Substitutions in a minibinder against an SGNH/GDSL hydrolase

The target was an SGNH/GDSL hydrolase family protein from Pseudomonadota.

Target sequence: MKYSLATLGLGPLLYAQGQRVRRTIPSLPEPDGQRHGSGGQGPRLRVLILGDSAAAGVGAPSQEHALSGQLLSHLGQHFTVQWRLVARTGDTTAQVITHLLAQAPETFDVALTSIGVNDVTARTGNARWVRQQRHLIETLTGRFGIRHVLLTRLPPMQHFPALPQPLRWYLGLRAGQLSALLHTLSADHPACEVLDINLPLRAEYIAEDGFHPAPPAYALWACAATKAILARHERGSGKEAMQKPARRTAAGPEHP

Starting binder sequence: MTIREMMDILQNLTPEQRQRLLAVFDAFNDAGDRGEDPDDLGGWFSLSAAMAAFVAEVEREDQ

This is the structural model for those sequences.
Amino acid sequence: MKYSLATLGLGPLLYAQGQRVRRTIPSLPEPDGQRHGSGGQGPRLRVLILGDSAAAGVGAPSQEHALSGQLLSHLGQHFTVQWRLVARTGDTTAQVITHLLAQAPETFDVALTSIGVNDVTARTGNARWVRQQRHLIETLTGRFGIRHVLLTRLPPMQHFPALPQPLRWYLGLRAGQLSALLHTLSADHPACEVLDINLPLRAEYIAEDGFHPAPPAYALWACAATKAILARHERGSGKEAMQKPARRTAAGPEHP
Amino acid sequence: MTIREMMDILQNLTPEQRQRLLAVFDAFNDAGDRGEDPDDLGGWFSLSAAMAAFVAEVEREDQ
Repeated sequence: MKYSLATLGLGPLLYAQGQRVRRTIPSLPEPDGQRHGSGGQGPRLRVLILGDSAAAGVGAPSQEHALSGQLLSHLGQHFTVQWRLVARTGDTTAQVITHLLAQAPETFDVALTSIGVNDVTARTGNARWVRQQRHLIETLTGRFGIRHVLLTRLPPMQHFPALPQPLRWYLGLRAGQLSALLHTLSADHPACEVLDINLPLRAEYIAEDGFHPAPPAYALWACAATKAILARHERGSGKEAMQKPARRTAAGPEHP
Repeated sequence: MTIREMMDILQNLTPEQRQRLLAVFDAFNDAGDRGEDPDDLGGWFSLSAAMAAFVAEVEREDQ
């Protein structure tokens, strides 16, 4: 049969499944804990963490076990980290920009973003996604002086236990499209790179709602972000090290 | 056609067929950017019609 009831009903089915998922997924809170602070030893690094519910730590019992705390734990081995978390459940890119612009003026060295799931569910088109992400990047690099923007790819929604088929397939497709557009956008902005995270497909990495990261996933995410930050820091130092003899690196105090 | 059979087709697309599928969803999501009410089922039915046509094309091509 060239047509069937399944294909003719796909749109209404996706809509109904989306509404059902919103009503049936447990509403996990944003965890308690500090949303700014300082820690670690070494050269100063000012870190902005920005995004939606995942950046805010939904799925962890506290900020200590969420992205912010895990990032501080890893980066603090290399830097005196000064950090701020600006994140709110449900935010689209436009809403993240609004909340970012409401912050008091402050400079940062690096931003780590996690945005896009709510853009997918709001049916944000490709061109609007690119325009809003570009606006965000320009705000971060201009107004906030940030020279390194880590854009976390959208999560692999095609693997989320909370999502029924065919909704899971559809949301995974859109998340992949928006992530690919982040890669294209970041190629044009020397401050930017996309952070691709390879989470194991195991139950311990997803929270009880079948949707948000659990603490082990936040740890892997923080580790990946730390590696990217260190690699960029070393490229700046590596340029100087390649121009000078290796023996001078023992006298290069900022280079570990 | 069952949901499983539809998903089997969608998971085995050629690169060219996949690009046509992405264009269907681009059009659907671009309509949302133009102010289409996400609670208006007209857009979701239009997606169904486009998907039904796409799946029929793929089935014809794969014979």

None of these binders was made or tested, and all structures and binding effects were predicted by computation.

The first round tried R60F, in the binder's third helix, where the arginine had no lasting contact with the target. Should this substitution be made, the prediction ran, recognition would deteriorate sharply. The variant could not be placed reliably on the target. Contacts did not explain the loss, although trading a charge for a hydrophobic ring may have affected the binder itself.

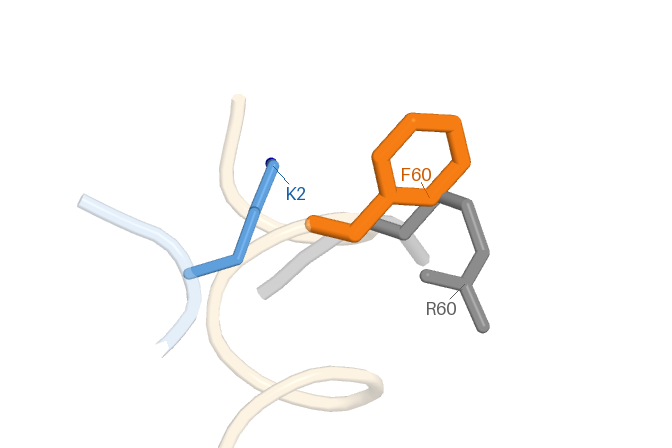
R60F overlaid on the earlier pose near target K2, with the old side chain gray, the new one orange and target residues blue. Throughout, dashed lines are the polar contacts of just the one model drawn; the discussion ignores those that don't recur across predictions.

Round two combined D33F and A56R. D33, in the second helix, lay against target T124 and R128 and hydrogen bonded to the backbone of G125, while A56, in the third, only grazed target K2. Were the binder to take on both, the predicted result would be a large loss of binding. No dependable complex emerged. A phenylalanine side chain could not have supplied the hydrogen bond, but either substitution might have been responsible.

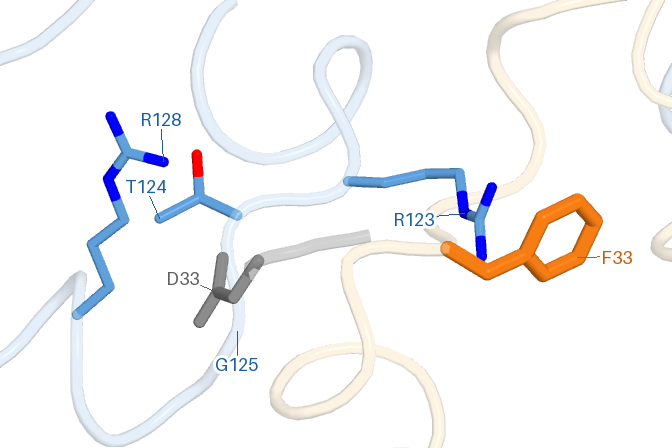
D33F overlaid on the earlier pose, with target R123, T124, G125 and R128.

Round three tried N29E in the second helix, where the asparagine hydrogen bonded to target Y170 and rested against R174. The variant was expected to bind far more weakly than the best design so far, and its position on the target was uncertain. Glutamate added length and charge and removed a hydrogen bond donor, any of which might have spoiled a closely fitted polar site.

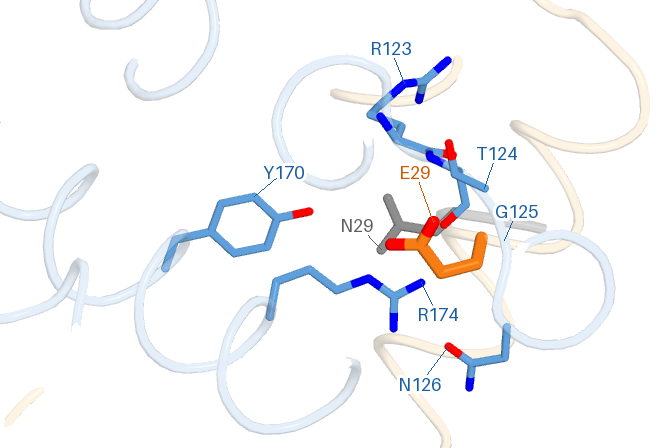
N29E with target R123, G125, Y170 and R174.

Round four replaced the same asparagine through N29S and added E36W, at a binder loop residue that formed a salt bridge with target R123. As modelled, the pair looked likely to bind much less tightly, and it yielded no trustworthy arrangement. Serine may have been too short to reach target Y170, and tryptophan could not form the salt bridge, but the two effects were not separated.

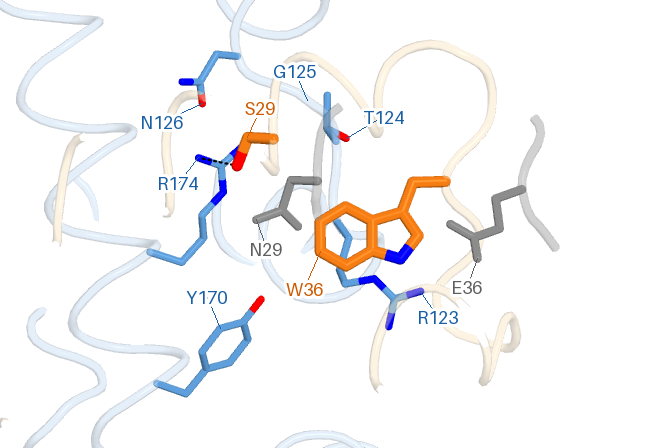
N29S and E36W with target R123, G125, Y170 and R174.

Round five paired L22V with S48A. L22, in the second helix, touched target L173 and Q177. S48, in the third, leaned on target L8 and hydrogen bonded to the backbone of L8, L10 and G11. With both substitutions made, recognition was predicted to deteriorate severely, and the new contacts could not be established. Shortening the leucine, removing the serine hydroxyl, or both could have accounted for it.

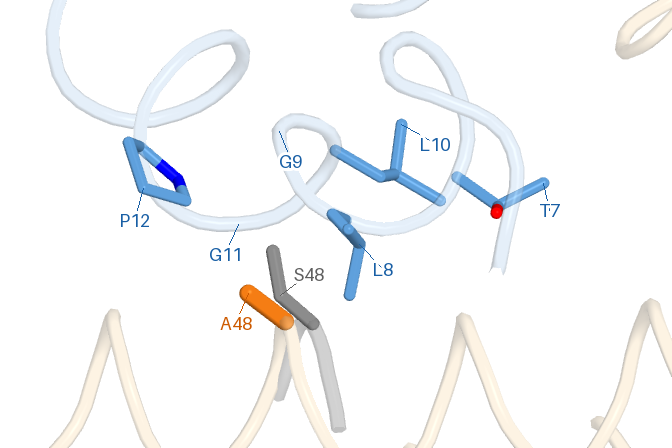
S48A with the target stretch from T7 to P12.

Round six tried M6Y in the first helix, where the methionine nestled against target A6, T7 and L10. Were the binder to adopt it, the computed result would be a steep loss of binding. No credible binding mode was found. A flexible methionine plausibly followed this small, mostly nonpolar surface better than a rigid ring could.

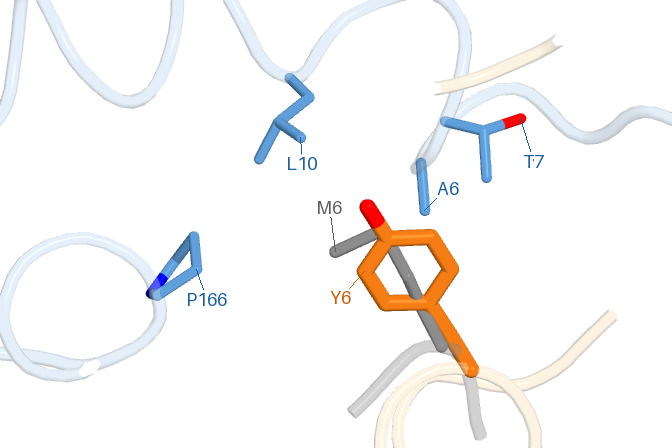
M6Y overlaid on the earlier pose, with target A6, T7, L10 and P166.

Round seven brought together I3G and F25H. I3, in the first helix, brushed target A6 and L13, while F25, in the second, sat against target W169, Y170 and L173. Much weaker binding was expected than for the best design so far, and the complex was poorly defined. Glycine might have loosened the first helix, and histidine might have been too polar for the aromatic patch.

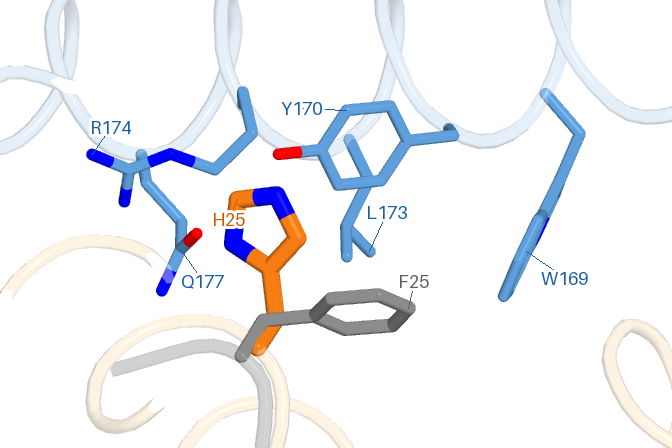
F25H overlaid on the earlier pose, with target W169, Y170 and L173.

Round eight combined L22F, at the leucine touching target L173 and Q177, with N29D, at the asparagine touching target Y170 and R174. The prediction suggested that this variant would bind less tightly. F22 kept the leucine's partners. D29 retained the hydrogen bond to target Y170, lay against R123 and formed salt bridges with R123 and R174, while the backbone of binder P38 gained a hydrogen bond to target R123. New polar contacts thus did not guarantee a better design. The cost of stripping water from the aspartate, or of accommodating the ring, may have outweighed them.

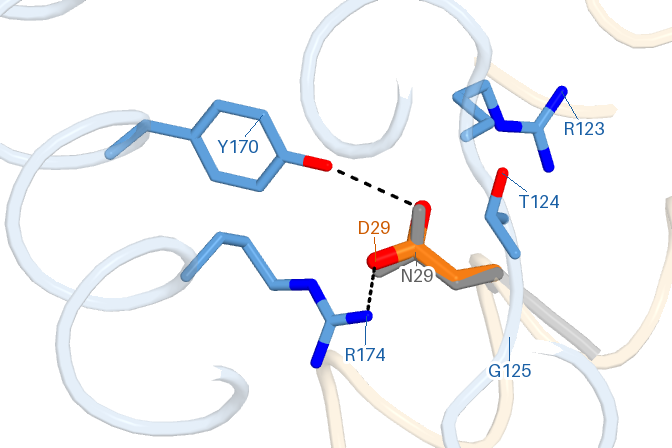
N29D with target R123, Y170 and R174.

Round nine tried F25Y, adding a hydroxyl to the ring that met target W169, Y170 and L173. Should it be added, the modelling indicated, recognition would deteriorate greatly. Y25 touched the same residues and binder W44 gained contact with target Y170, but binder N29 lost its hydrogen bond to that tyrosine. The patch seemed to prefer a wholly nonpolar ring, perhaps because a polar group disturbed the neighbouring interactions.

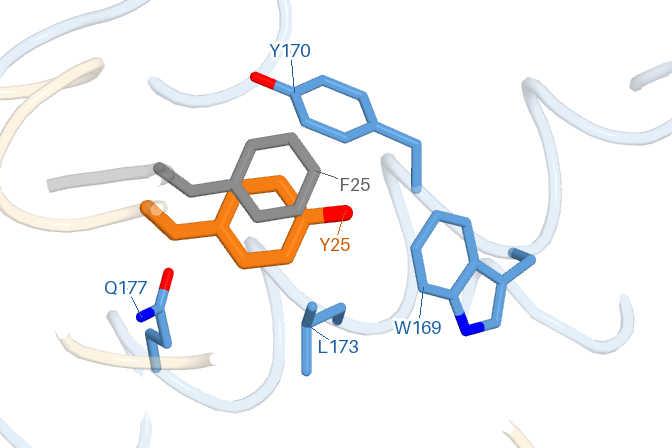
F25Y with target W169, Y170, L173 and Q177.

Round ten joined M6I, at the methionine facing target A6, T7 and L10, to F28M in the second helix. F28 lay against target R123 and hydrogen bonded to it through its own backbone. Were the binder to carry both, a large loss of binding would be expected. No reliable placement was obtained. Branched isoleucine, like tyrosine, may have lacked methionine's adaptability, though a contribution from F28M could not be excluded.

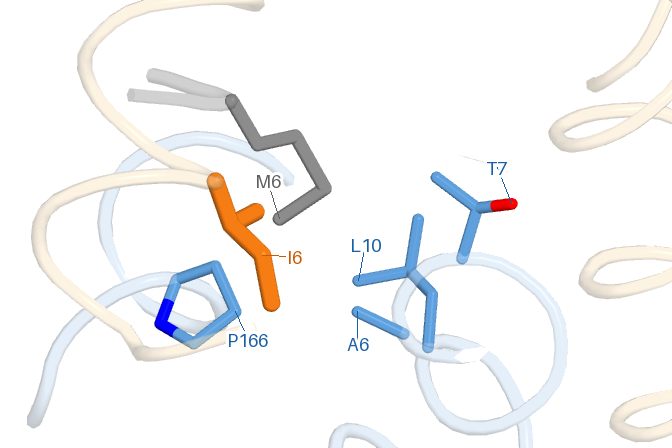
M6I with target A6, T7, L10 and P166.

Round eleven tried M7D in the first helix, where the methionine covered target P166 and W169. This variant was expected to bind far more weakly than the best design so far, and its contacts were left unresolved. A short, charged side chain was probably a poor partner for those rings, which offered little to replace its surrounding water.

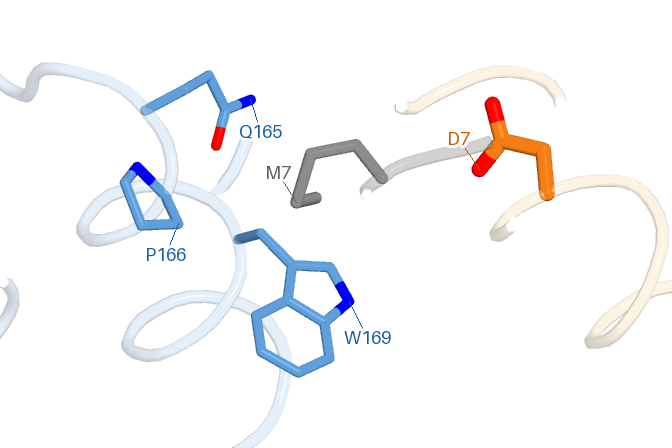
M7D overlaid on the earlier pose, with target Q165, P166 and W169.

Round twelve introduced I3W where the isoleucine lightly touched target A6 and L13. Taken alone, it was predicted to leave the binder much less tightly bound, with no convincing complex. The light original contact explained little, although there may have been too little room for tryptophan.

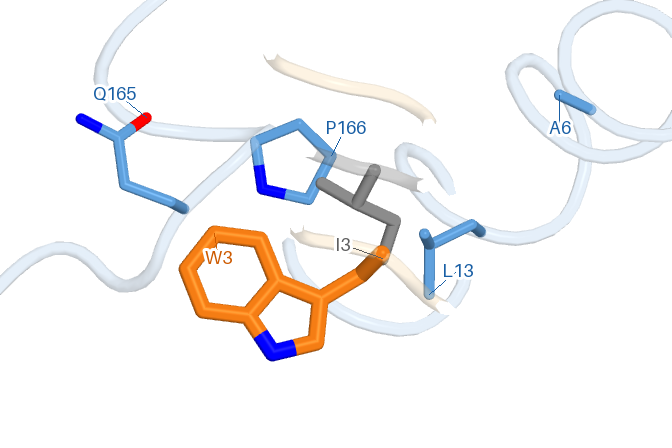
I3W with target A6, L13, Q165 and P166.

Round thirteen tried A31W in the second helix, where the alanine just reached target R123. With this substitution, recognition was predicted to fall off sharply, and the binder's orientation became uncertain. The bulky ring might have crowded either the interface or the binder's own helices.

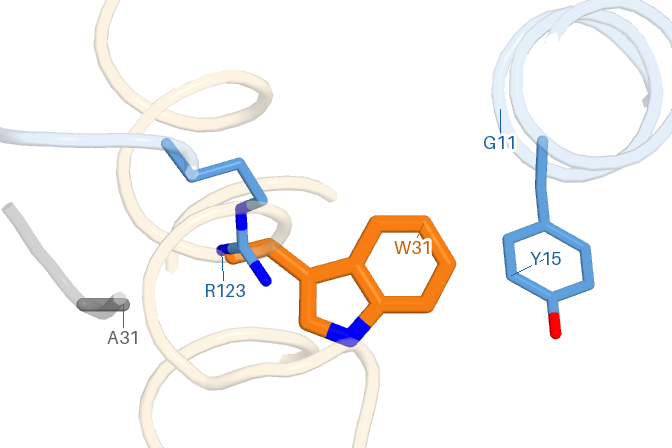
A31W overlaid on the earlier pose, with target G11, Y15 and R123.

Round fourteen tested F25H by itself, at the ring facing target W169, Y170 and L173. Were the binder to take on only this substitution, the computed result would be a large loss of binding. No dependable arrangement was found. F25H was therefore damaging even without I3G, and together with F25Y it suggested that an aromatic ring here also had to be nonpolar.

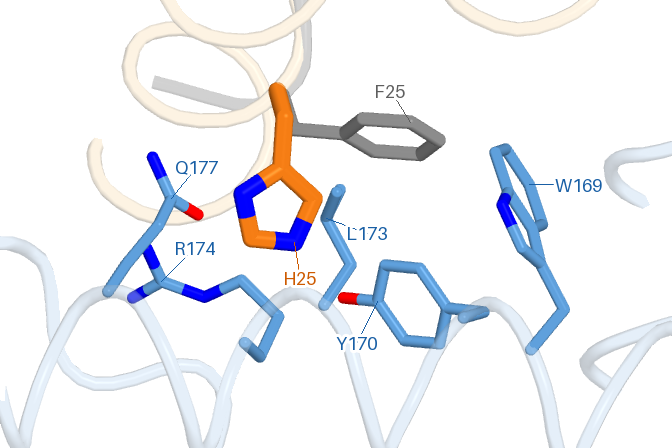
F25H overlaid on the earlier pose, with target W169, Y170, L173 and R174.

Round fifteen tried F28Q, at the phenylalanine whose ring and backbone engaged target R123. The variant was expected to bind about as tightly as the best design so far. Q28 only skimmed R123, and binder N29 lost its packing against target R174. However, binder I3 and F25 gained contact with target A6 and R174 respectively, and the backbone of binder L22 hydrogen bonded to target Q177. These shifts may have balanced out. The substitution was not kept, so the starting sequence remained the best design so far.

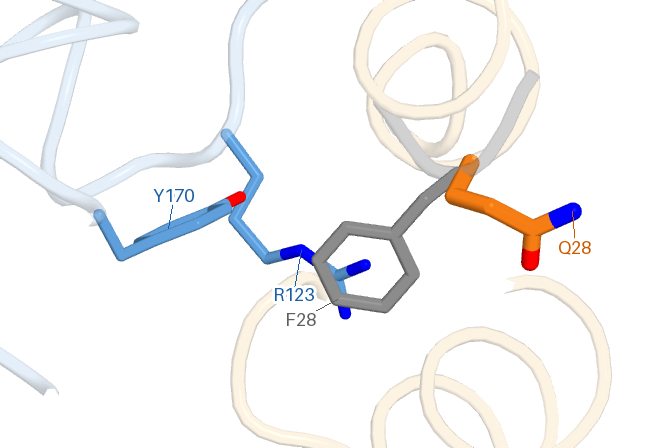
F28Q with target R123 and Y170.

Round sixteen combined F45I and S48G in the third helix. F45 rested on target P12, and S48 touched target L8 and hydrogen bonded to the backbone of L8, L10 and G11. Taken together, they were predicted to make binding far tighter, and both were carried forward. I45 only grazed target P12, and G48 made faint contact with target T7, L8 and G11. Binder P38 now met target R123 and binder L47 met target G11, while binder A52 lost contact with target Y3.

Smaller residues may have let the helix settle more comfortably against the target. S48A had also removed the hydroxyl, but it retained a methyl group and came with L22V, either of which could explain its different outcome. Neither F45I nor S48G was tried alone, so the credit belonged to the pair.

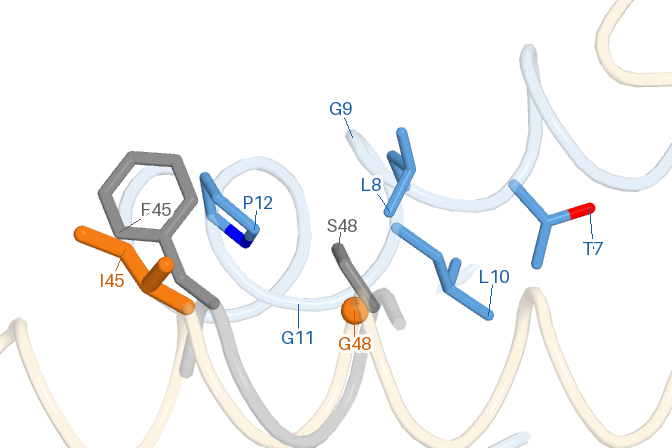
S48G and F45I with the target stretch from T7 to P12.

Round seventeen added E5R to this design, at a first-helix position without persistent target contact. Should the charge be reversed, the prediction indicated, recognition would continue essentially unaltered. R5 likewise found no steady partner, although binder A52 regained target Y3. The side chain probably faced solvent, and the substitution was not retained.

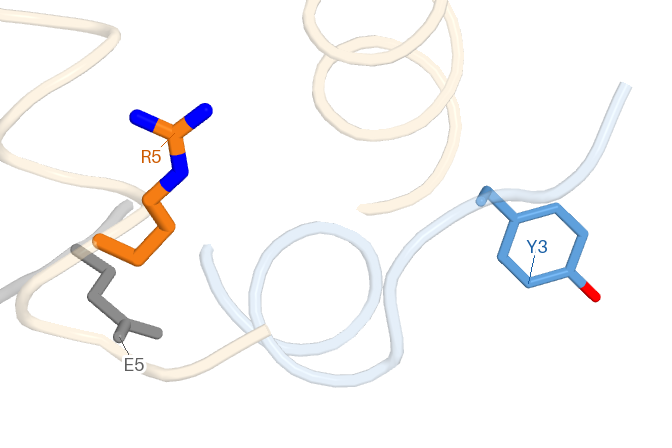
E5R with target Y3.

Round eighteen tried F54L in the third helix, where the phenylalanine made no sustained contact with the target. Were the best design so far to take it on, the predicted result would be an improvement in binding, and so it was kept. L54 had no steady target contact either. Binder A52 regained target Y3, while binder W44 and L47 lost their packing against target G11. These contacts did not clearly explain the gain, which may have come from an adjustment within the binder.

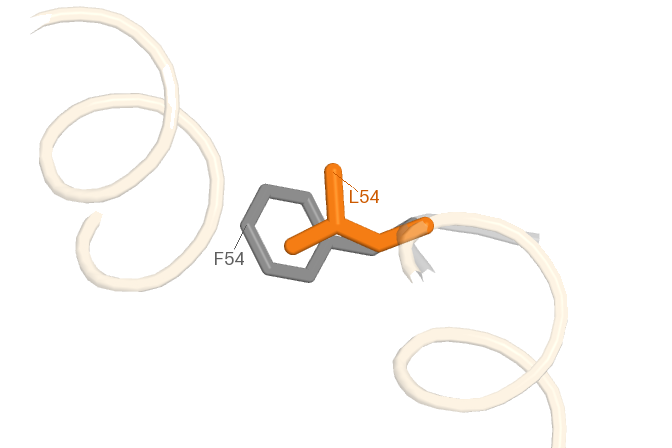
Close-up of F54L in the binder.

The best design overall carried F45I, S48G and F54L. Its interface was modelled with confidence, and it was predicted to bind far better than the starting design.

Final binder sequence: MTIREMMDILQNLTPEQRQRLLAVFDAFNDAGDRGEDPDDLGGWISLGAAMAALVAEVEREDQ

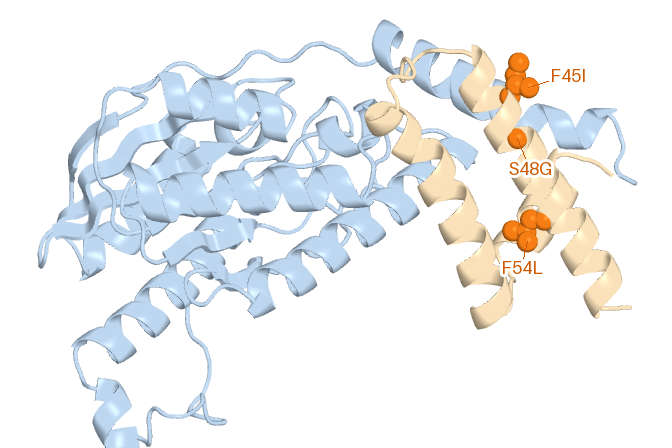
The whole final complex, with the target pale blue, the binder pale orange and the side chains that differ from the start as orange spheres.

The predictions favored a binder that covered the target's P166, W169, Y170 and L173 patch with nonpolar side chains, notably methionine at binder position 7 and phenylalanine at 25. More polar replacements at either fared badly. Along the target helix from A6 to Y15, they favored a flexible methionine at binder position 6, with binder L41, W44, M51 and A52 providing further hydrophobic contact. Less bulk was preferred at several third-helix positions: isoleucine at 45 together with glycine at 48, and leucine at 54.

Around the target's polar region, the favored design kept a neutral asparagine at binder position 29 to hydrogen bond with target Y170, and acidic residues at 33 and 36 to pair with target R128 and R123. Binder position 28 tolerated glutamine, and position 5 tolerated a charge reversal. The predictions argued against placing an acid at binder position 29 merely because arginines lay nearby, and against large aromatics at 3, 6, 31 or 60, even where the original residue had little or no contact with the target.